Substitutions in a nanobody against a bacterial ABM domain protein

The starting design was a nanobody modelled against a bacterial ABM domain-containing protein, with its framework and CDR2 against the target's helices and its CDR3 along an exposed strand.

Target sequence: MGTITIFARMSVEPENVPQVKPLAEEGCRAVRDQPGTLTYDWHYSDEHGTLVVLETYADSAAHIAHMQAEGHGEMMGSLMALIGSIEFYVLGEPTADHAAMLSAVPGAQFYSELANK

Starting nanobody: QVQLQESGGGLVQPGGSLRLSCAASGDLSNLYNVGWYRQAPGHQRELVAVKFSDGTTNYTESVKGRFTISRDNARKMVYLQMNSLKPEDTAVYYCNAQSRRLIGGTLKLTSYWGQGTQVTVSS

Backbone model:
């Protein structure tokens, strides 16, 4: 079982970005103590009014550990209150238990690996 | 399609308590979360508390342990119990609700706001 990539694209009105930024910064600080979180990148486009978050995890267990970390649910709740939409993509081969957890996210889209280098 | 009306604000001494109420009406079938925000003069509106349809809640750090959000689905009410009030809690408090609608692979969230109720903490 290989890495798991999470890609989220969210609409965020420009006036909400100042409240999103501290949440993103806290999330980035929190992942420093998570060796299984390989990338955790937040980017915002003023032109598109869109926040993009790209996360890569060593495996399903690493993403589950990330989701269970202290403060994660609180940050996600605060973030969900500040966005207008979300597309949520799961890339890779999650374990059955991990996929079941992610399937509870409305609209989660699962993509199996087609190729890699 | 969601209407929200707040009540229960007022003037209170430091250390006092208030209970804010928010009456919800309209099409509540797709409601995803409800919450309270506040805005003090010269400041941006900030999230105070949110309660999701699965029952989970989140609070901004400055109110944890002092404020409690609750919801009565039968009466279509949302409450904010505010204890141990401080002068820095002075603000207009807004009830918020978000409905959700899945369109293709996109979860759309629509926010509805009440008109606000003033809370003033002063001796």
């Amino acid at each position: 079982m290989g890495t798991i990539t999470i890609f989220a694209r969210m609409s965020v009105e420009p006036e909400n970005v100042p409240q999103v930024k501290p949440l993103a910064e806290e999330g980035c600080r929190a992942v420093r103590d998570q060796p299984g979180t390989l990338t955790y990148d937040w980017h915002y486009s003023d032109e598109h009014g869109t926040l993009v978050v790209l996360e890569t995890y060593a495996d399903s267990a690493a993403h589950i550990a990330h989701m269970q970390a202290e403060g994660h649910g609180e940050m996600m709740g605060s973030l969900m209150a500040l966005i207008g939409s979300i597309e949520f993509y799961v890339l890779g081969e999650p374990t059955a238990d991990h996929a079941a957890m992610l399937s509870a996210v409305p609209g989660a889209q699962f993509y199996s690996e087609l190729a890699n280098k | 399609q969601v209407q929200l009306q707040e009540s229960g604000g007022g003037l209170v001494q430091p250390g006092g308590s208030l209970r804010l109420s928010c009456a919800a009406s309209g099409d509540l079938s797709n409601l995803y979360n409800v919450g309270w925000y506040r805005q003090a003069p010269g400041h941006q509106r900030e999230l105070v508390a949110v309660k999701f349809s699965d029952g989970t809640t989140n609070y901004t750090e400055s109110v944890k342990g002092r404020f409690t959000i609750s919801r009565d689905n039968a009466r279509k009410m949302v409450y904010l119990q505010m204890n141990s009030l401080k002068p820095e809690d002075t603000a207009v408090y807004y009830c918020n609700a978000q409905s959700r609608r899945l369109i293709g692979g996109t979860l759309k969230l629509t926010s509805y706001w009440g008109q606000g109720t003033q809370v003033t903490v002063s001796s």

All structures and effects on binding described here are computational predictions and may be mistaken. Residues are numbered sequentially along each chain, not by an antibody scheme.

In CDR3, the nanobody's L107 and L109 formed backbone hydrogen bonds with the target's I86 and G84. Its Y32, Y37, L47 and F52 met the helix carrying target G77, S78, M80 and A81, and its K64 formed a salt bridge with target E74. Each mutant was compared with the parent sequence, meaning the most favorable design up to that point.

The first substitution, G105M, replaced a CDR3 glycine whose backbone hydrogen-bonded to the target's Q109. It was predicted to impair binding severely, and the mutant could not be placed reliably on the target. A long methionine may have been hard to accommodate at this point in the loop.

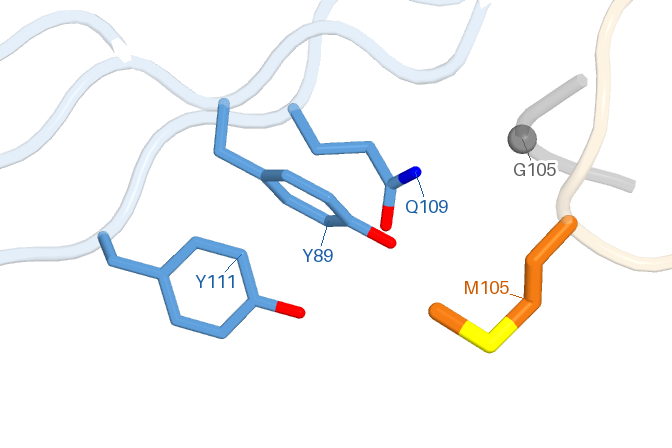
G105M beside target Y89, Q109 and Y111, with the old residue in gray, the new one in orange and the target's residues in blue. Each close-up shows one of several predicted models, with close polar atoms joined by dashes; only those that persist from model to model count as bonds in the text.

T106A shortened the next CDR3 residue, which rested against target E87. Predicted binding was impaired. Alanine still reached E87, but the nanobody's Q98 lost its hydrogen bond to the backbone of target I83. Threonine's branched side chain favors an extended backbone, so it may have helped hold the loop along the strand.

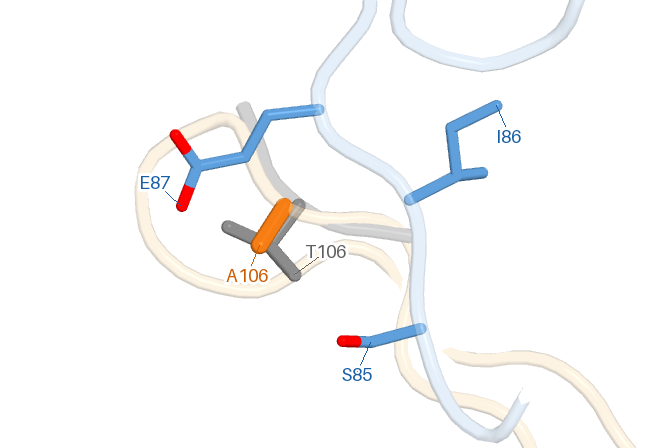
T106A with target S85, I86 and E87.

L109V changed the CDR3 leucine that lay against target I83 and G84 and paired with the G84 backbone. The prediction was a large impairment of binding, with no dependable arrangement of the complex. Valine is also hydrophobic, but it was probably too short to fill the same space.

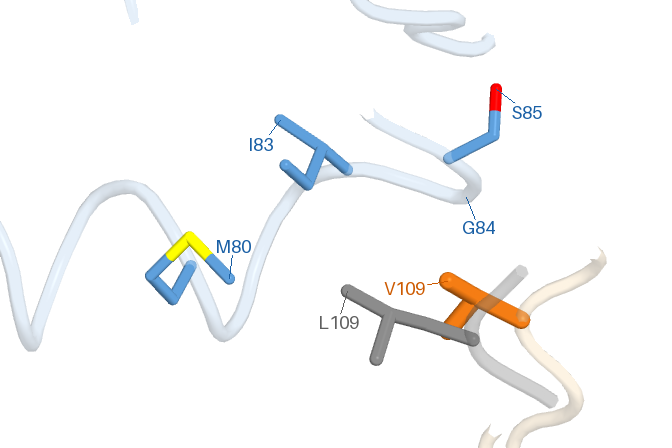
L109V laid onto the parent's pose, with target M80, I83, G84 and S85.

R100N/L109H put histidine in place of that leucine and also replaced a CDR3 arginine that only grazed target P106. Together they were predicted to impair binding greatly, leaving its geometry uncertain. A polar ring may have suited the surface near target I83 poorly, though the two effects could not be separated.

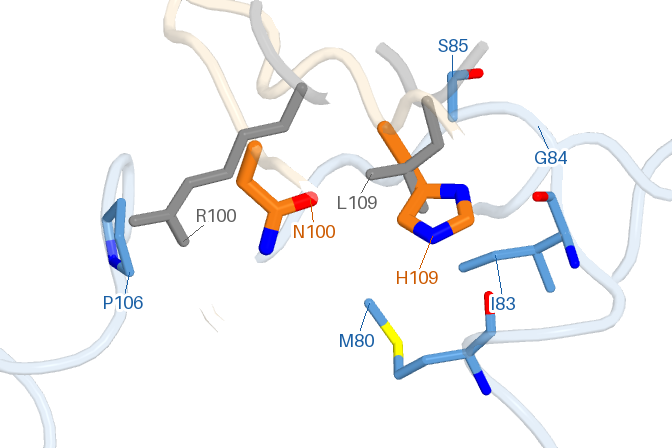
R100N/L109H with target M80, I83, G84, S85 and P106.

In Y32A/L107K, the CDR1 tyrosine had touched target M80, while the CDR3 leucine had paired with the backbone of target I86 and nestled against I86 and P106. This mutant was predicted to impair binding sharply, and no convincing complex emerged. Either removing the ring or bringing a charge to a nonpolar patch could have been responsible.

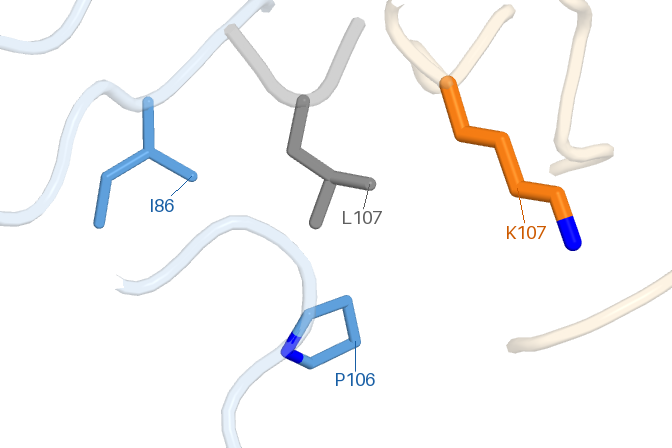
L107K laid onto the parent's pose, with target I86 and P106.

V50T added a hydroxyl to a CDR2 residue that just brushed target G77. The substitution was predicted to impair binding, and threonine made no lasting contact with the target. The nanobody's Y37 lost its hydrogen bond to the backbone of target A81, Q98 switched from the backbone of target I83 to that of M80, and L109 gained contact with M80. Since valine and threonine have similar shapes, the added polarity was a plausible cause.

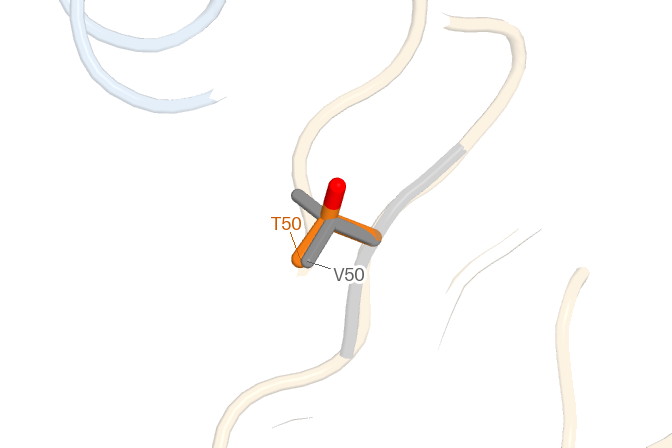
V50T, with the old binder laid onto the new pose and no target residue close enough to draw.

Y59I/L109V combined a change at a CDR2 tyrosine that had no persistent target contact with the shortening of the leucine beside target I83 and G84. Predicted binding was heavily impaired, and the nanobody found no reliable position. L109V had done this alone, so the result said little about Y59I.

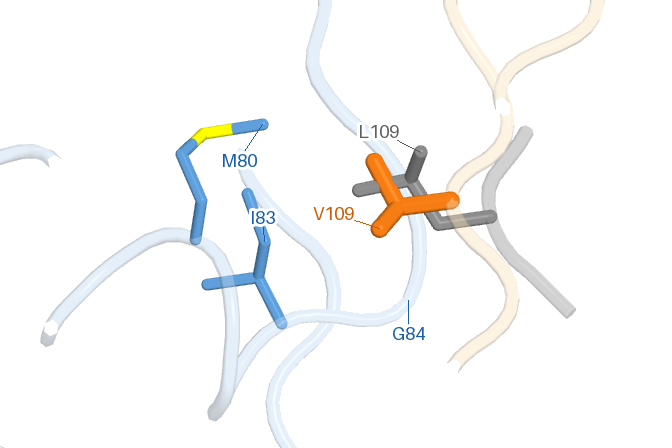
L109V with target M80, I83 and G84.

L102R replaced a CDR3 leucine that lay over target G107. A large impairment of binding was predicted, without a trustworthy model of the complex. Glycine leaves the backbone exposed for close contact, and leucine probably covered it better than a flexible, charged arginine could.

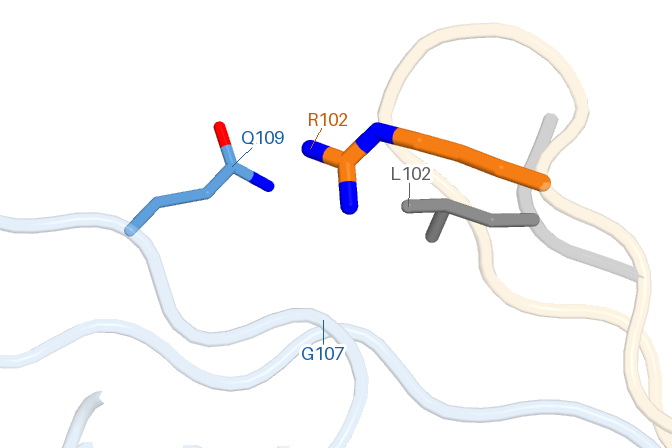
L102R with target G107 and Q109.

Y59L changed only the CDR2 tyrosine that stood clear of the target. It was predicted to leave binding essentially unchanged, and the parent was kept. Leucine came just within reach of target E74. The nanobody's Y37 traded its hydrogen bond to target A81 for a nonpolar contact, Q98 moved from target I83 to M80, and L109 also reached M80. Similar shifts had accompanied V50T, so they were unlikely to explain that mutant's setback on their own.

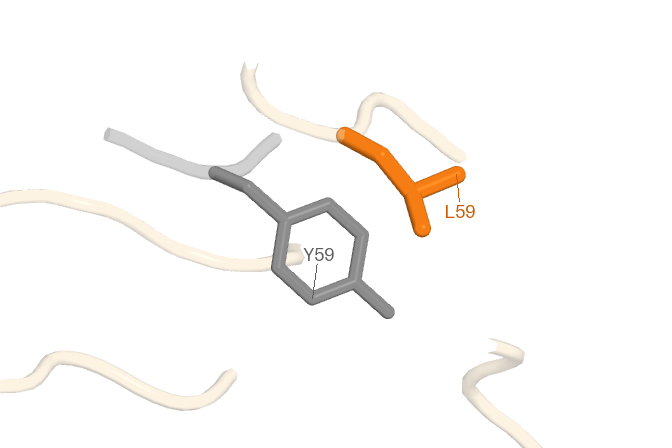
Y59L, with no target residue close enough to draw.

Y32R exchanged the CDR1 ring beside target M80 for a charged side chain. This was predicted to impair binding drastically, and the nanobody's placement became uncertain. Both mutants lacking this tyrosine had fared badly, suggesting that the ring covered the methionine or supported the nanobody's own loops.

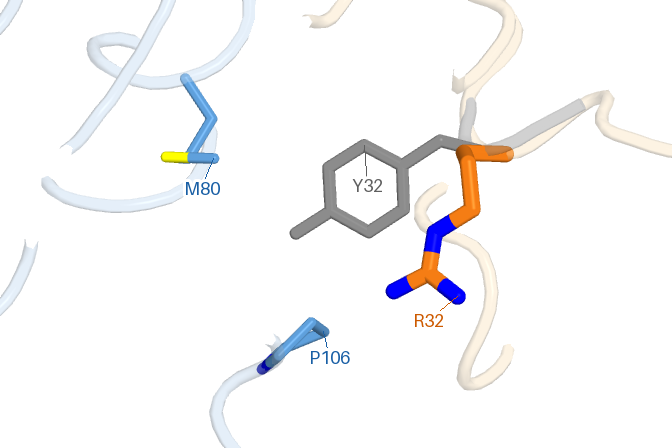
Y32R laid onto the parent's pose, with target M80 and P106.

V50I/Q98E enlarged the valine near target G77 and replaced the CDR3 glutamine that hydrogen-bonded to the backbone of target I83. The pair was predicted to impair binding strongly and gave no credible complex. Glutamate cannot ordinarily donate a hydrogen bond to a backbone carbonyl, which offered one explanation, although crowding by isoleucine was also possible.

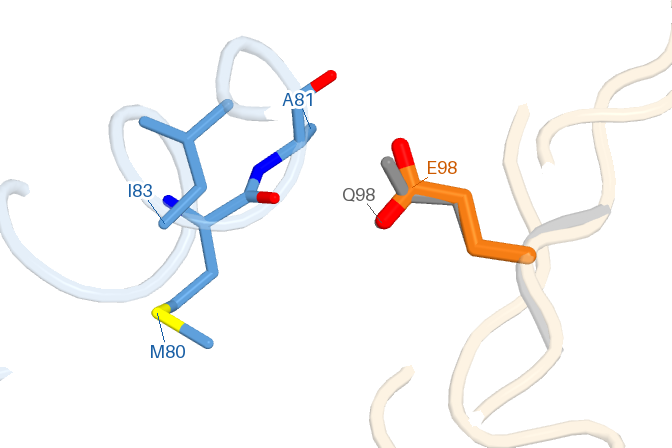
Q98E laid onto the parent's pose, with target M80, A81 and I83.

L109A cut the leucine against target I83 and G84 back to a methyl group. Binding was predicted to be badly impaired, with no well-defined complex. Alanine could in principle make the same backbone hydrogen bond, so the side chain itself appeared to matter.

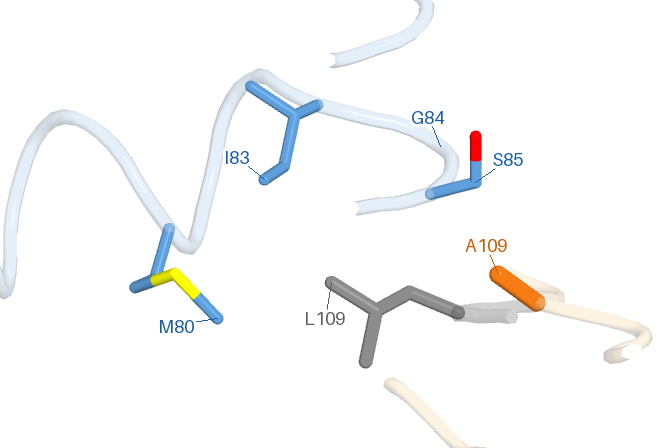
L109A laid onto the parent's pose, with target M80, I83, G84 and S85.

L109M offered target I83 and G84 an unbranched hydrophobic side chain of about leucine's size. It too was predicted to impair binding severely, and the mutant could not be positioned with confidence. Hydrophobicity was apparently insufficient, perhaps because flexible methionine lacked the shape to brace this spot.

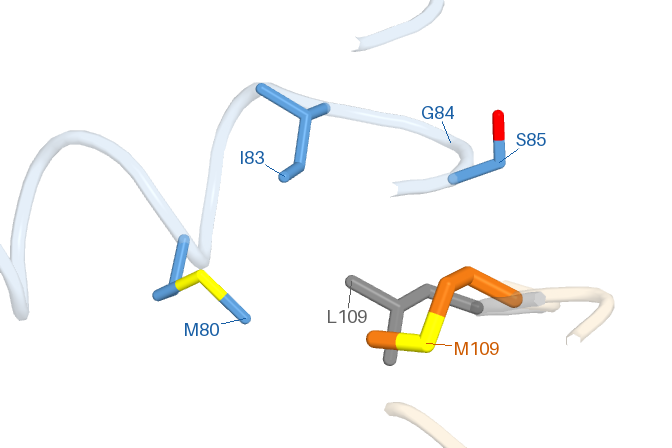
L109M laid onto the parent's pose, with target M80, I83, G84 and S85.

Q98R/G105V altered the glutamine bonded to the backbone of target I83 and the glycine bonded to target Q109. The combination was predicted to improve binding and became the parent sequence. R98 hydrogen-bonded to the backbones of target M80 and I83 and lay against A81. V105 rested on target E87 and Q109 in place of the glycine's hydrogen bond, and the nanobody's N58 gained contact with target G77. Arginine is well suited to the free carbonyls at the end of a helix, and compact valine may have fitted where methionine had not. Neither substitution was tested alone, so the credit could not be divided.

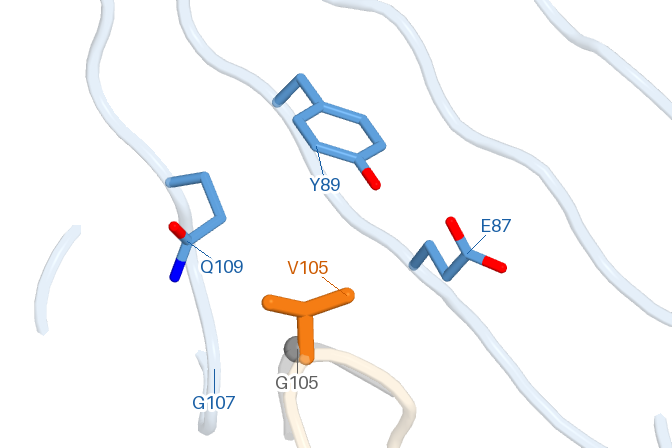
G105V with target E87, Y89, G107 and Q109.

T106R/L109R placed arginines at the threonine next to target E87 and the leucine next to target I83 and G84. It was predicted to impair binding profoundly, and no reliable complex was found. Any attraction to E87 may have been outweighed by a charge at the nonpolar site of residue 109, though the substitutions were not tested separately.

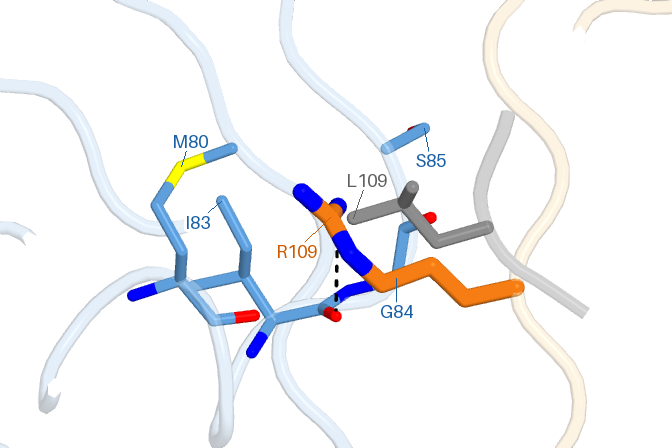
L109R with target M80, I83, G84 and S85.

V105N made a polar residue of the valine that touched target E87 and Q109. Predicted binding improved, and the substitution was carried forward with R98. Asparagine stayed against target Q109, gave up the E87 contact and hydrogen-bonded to target Y89. A short amide probably matched these polar neighbors better than valine's methyl groups.

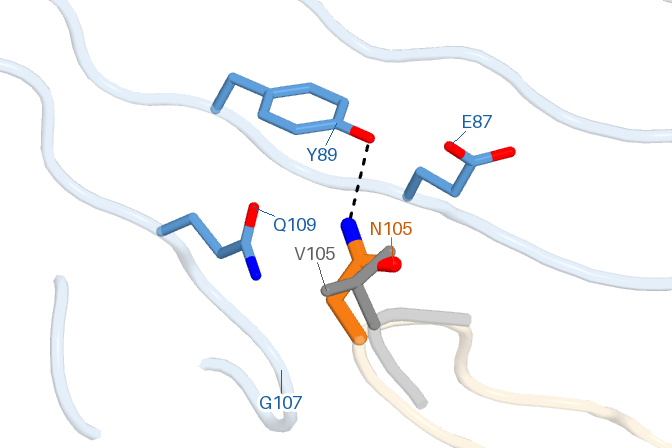
V105N with target E87, Y89, G107 and Q109.

L109F introduced an aromatic ring at the leucine against target I83 and G84. This substitution was predicted to improve binding and was retained. Phenylalanine kept those contacts and the G84 backbone bond while extending to target M80, and R98 gained a hydrogen bond to the backbone of target A81. Meanwhile, the nanobody's Y32 and F52 lost contact with target M80, and N58 lost contact with G77. A large, rigid, nonpolar ring seemed to fill the site as the smaller, more flexible or more polar replacements had not, although it was tested only with R98 and N105 present.

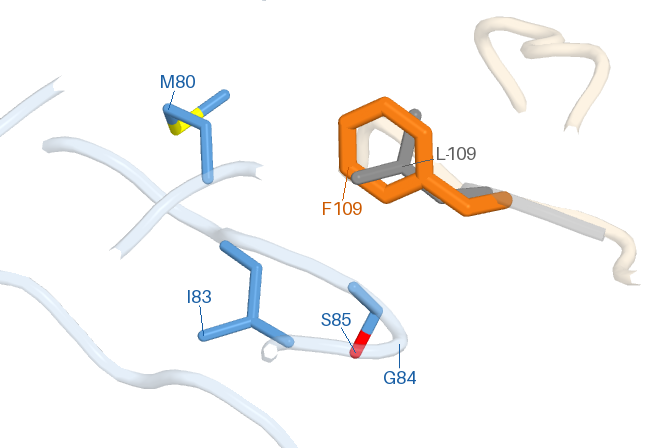
L109F with target M80, I83, G84 and S85.

The best design overall differed from the start by Q98R/G105N/L109F. It had a confidently modelled interface and was predicted to improve binding greatly over the starting nanobody.

Final nanobody: QVQLQESGGGLVQPGGSLRLSCAASGDLSNLYNVGWYRQAPGHQRELVAVKFSDGTTNYTESVKGRFTISRDNARKMVYLQMNSLKPEDTAVYYCNARSRRLIGNTLKFTSYWGQGTQVTVSS

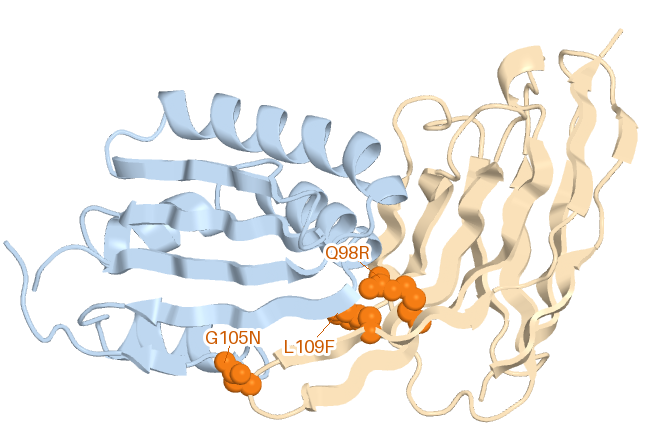
The final complex, with the target in pale blue, the nanobody in pale orange and the side chains that differ from the start as orange spheres.

Against this target, the predictions favored a CDR3 that paired with the backbone of target G84 and I86 and covered the neighboring nonpolar surface. Nanobody position 109 was best served by phenylalanine against target M80, I83 and G84, with leucine retained at 107 against target I86 and P106, and at 102 over target G107. The polar sites favored a short amide at nanobody position 105 for target Y89 and Q109, and threonine at 106 beside target E87. Arginine at 98 supplied hydrogen bonds to the backbone of target M80, A81 and I83, although its separate benefit was not established.

Outside CDR3, the final model had the nanobody's Y37 and V50 at target A81, F52 at G77, N58 at E74 and S78, and L47 at Q19 and L82. Salt bridges joined its R45 to target E15 and its K64 to target E74, while position 59 had tolerated leucine. The predictions argued against small or flexible side chains at nanobody position 109, methionine at 105, alanine at 106, threonine at 50 and arginine at 32 or 102. Histidine or arginine at 109, lysine at 107 and glutamate at 98 also looked unfavorable, but only on the evidence of double mutants.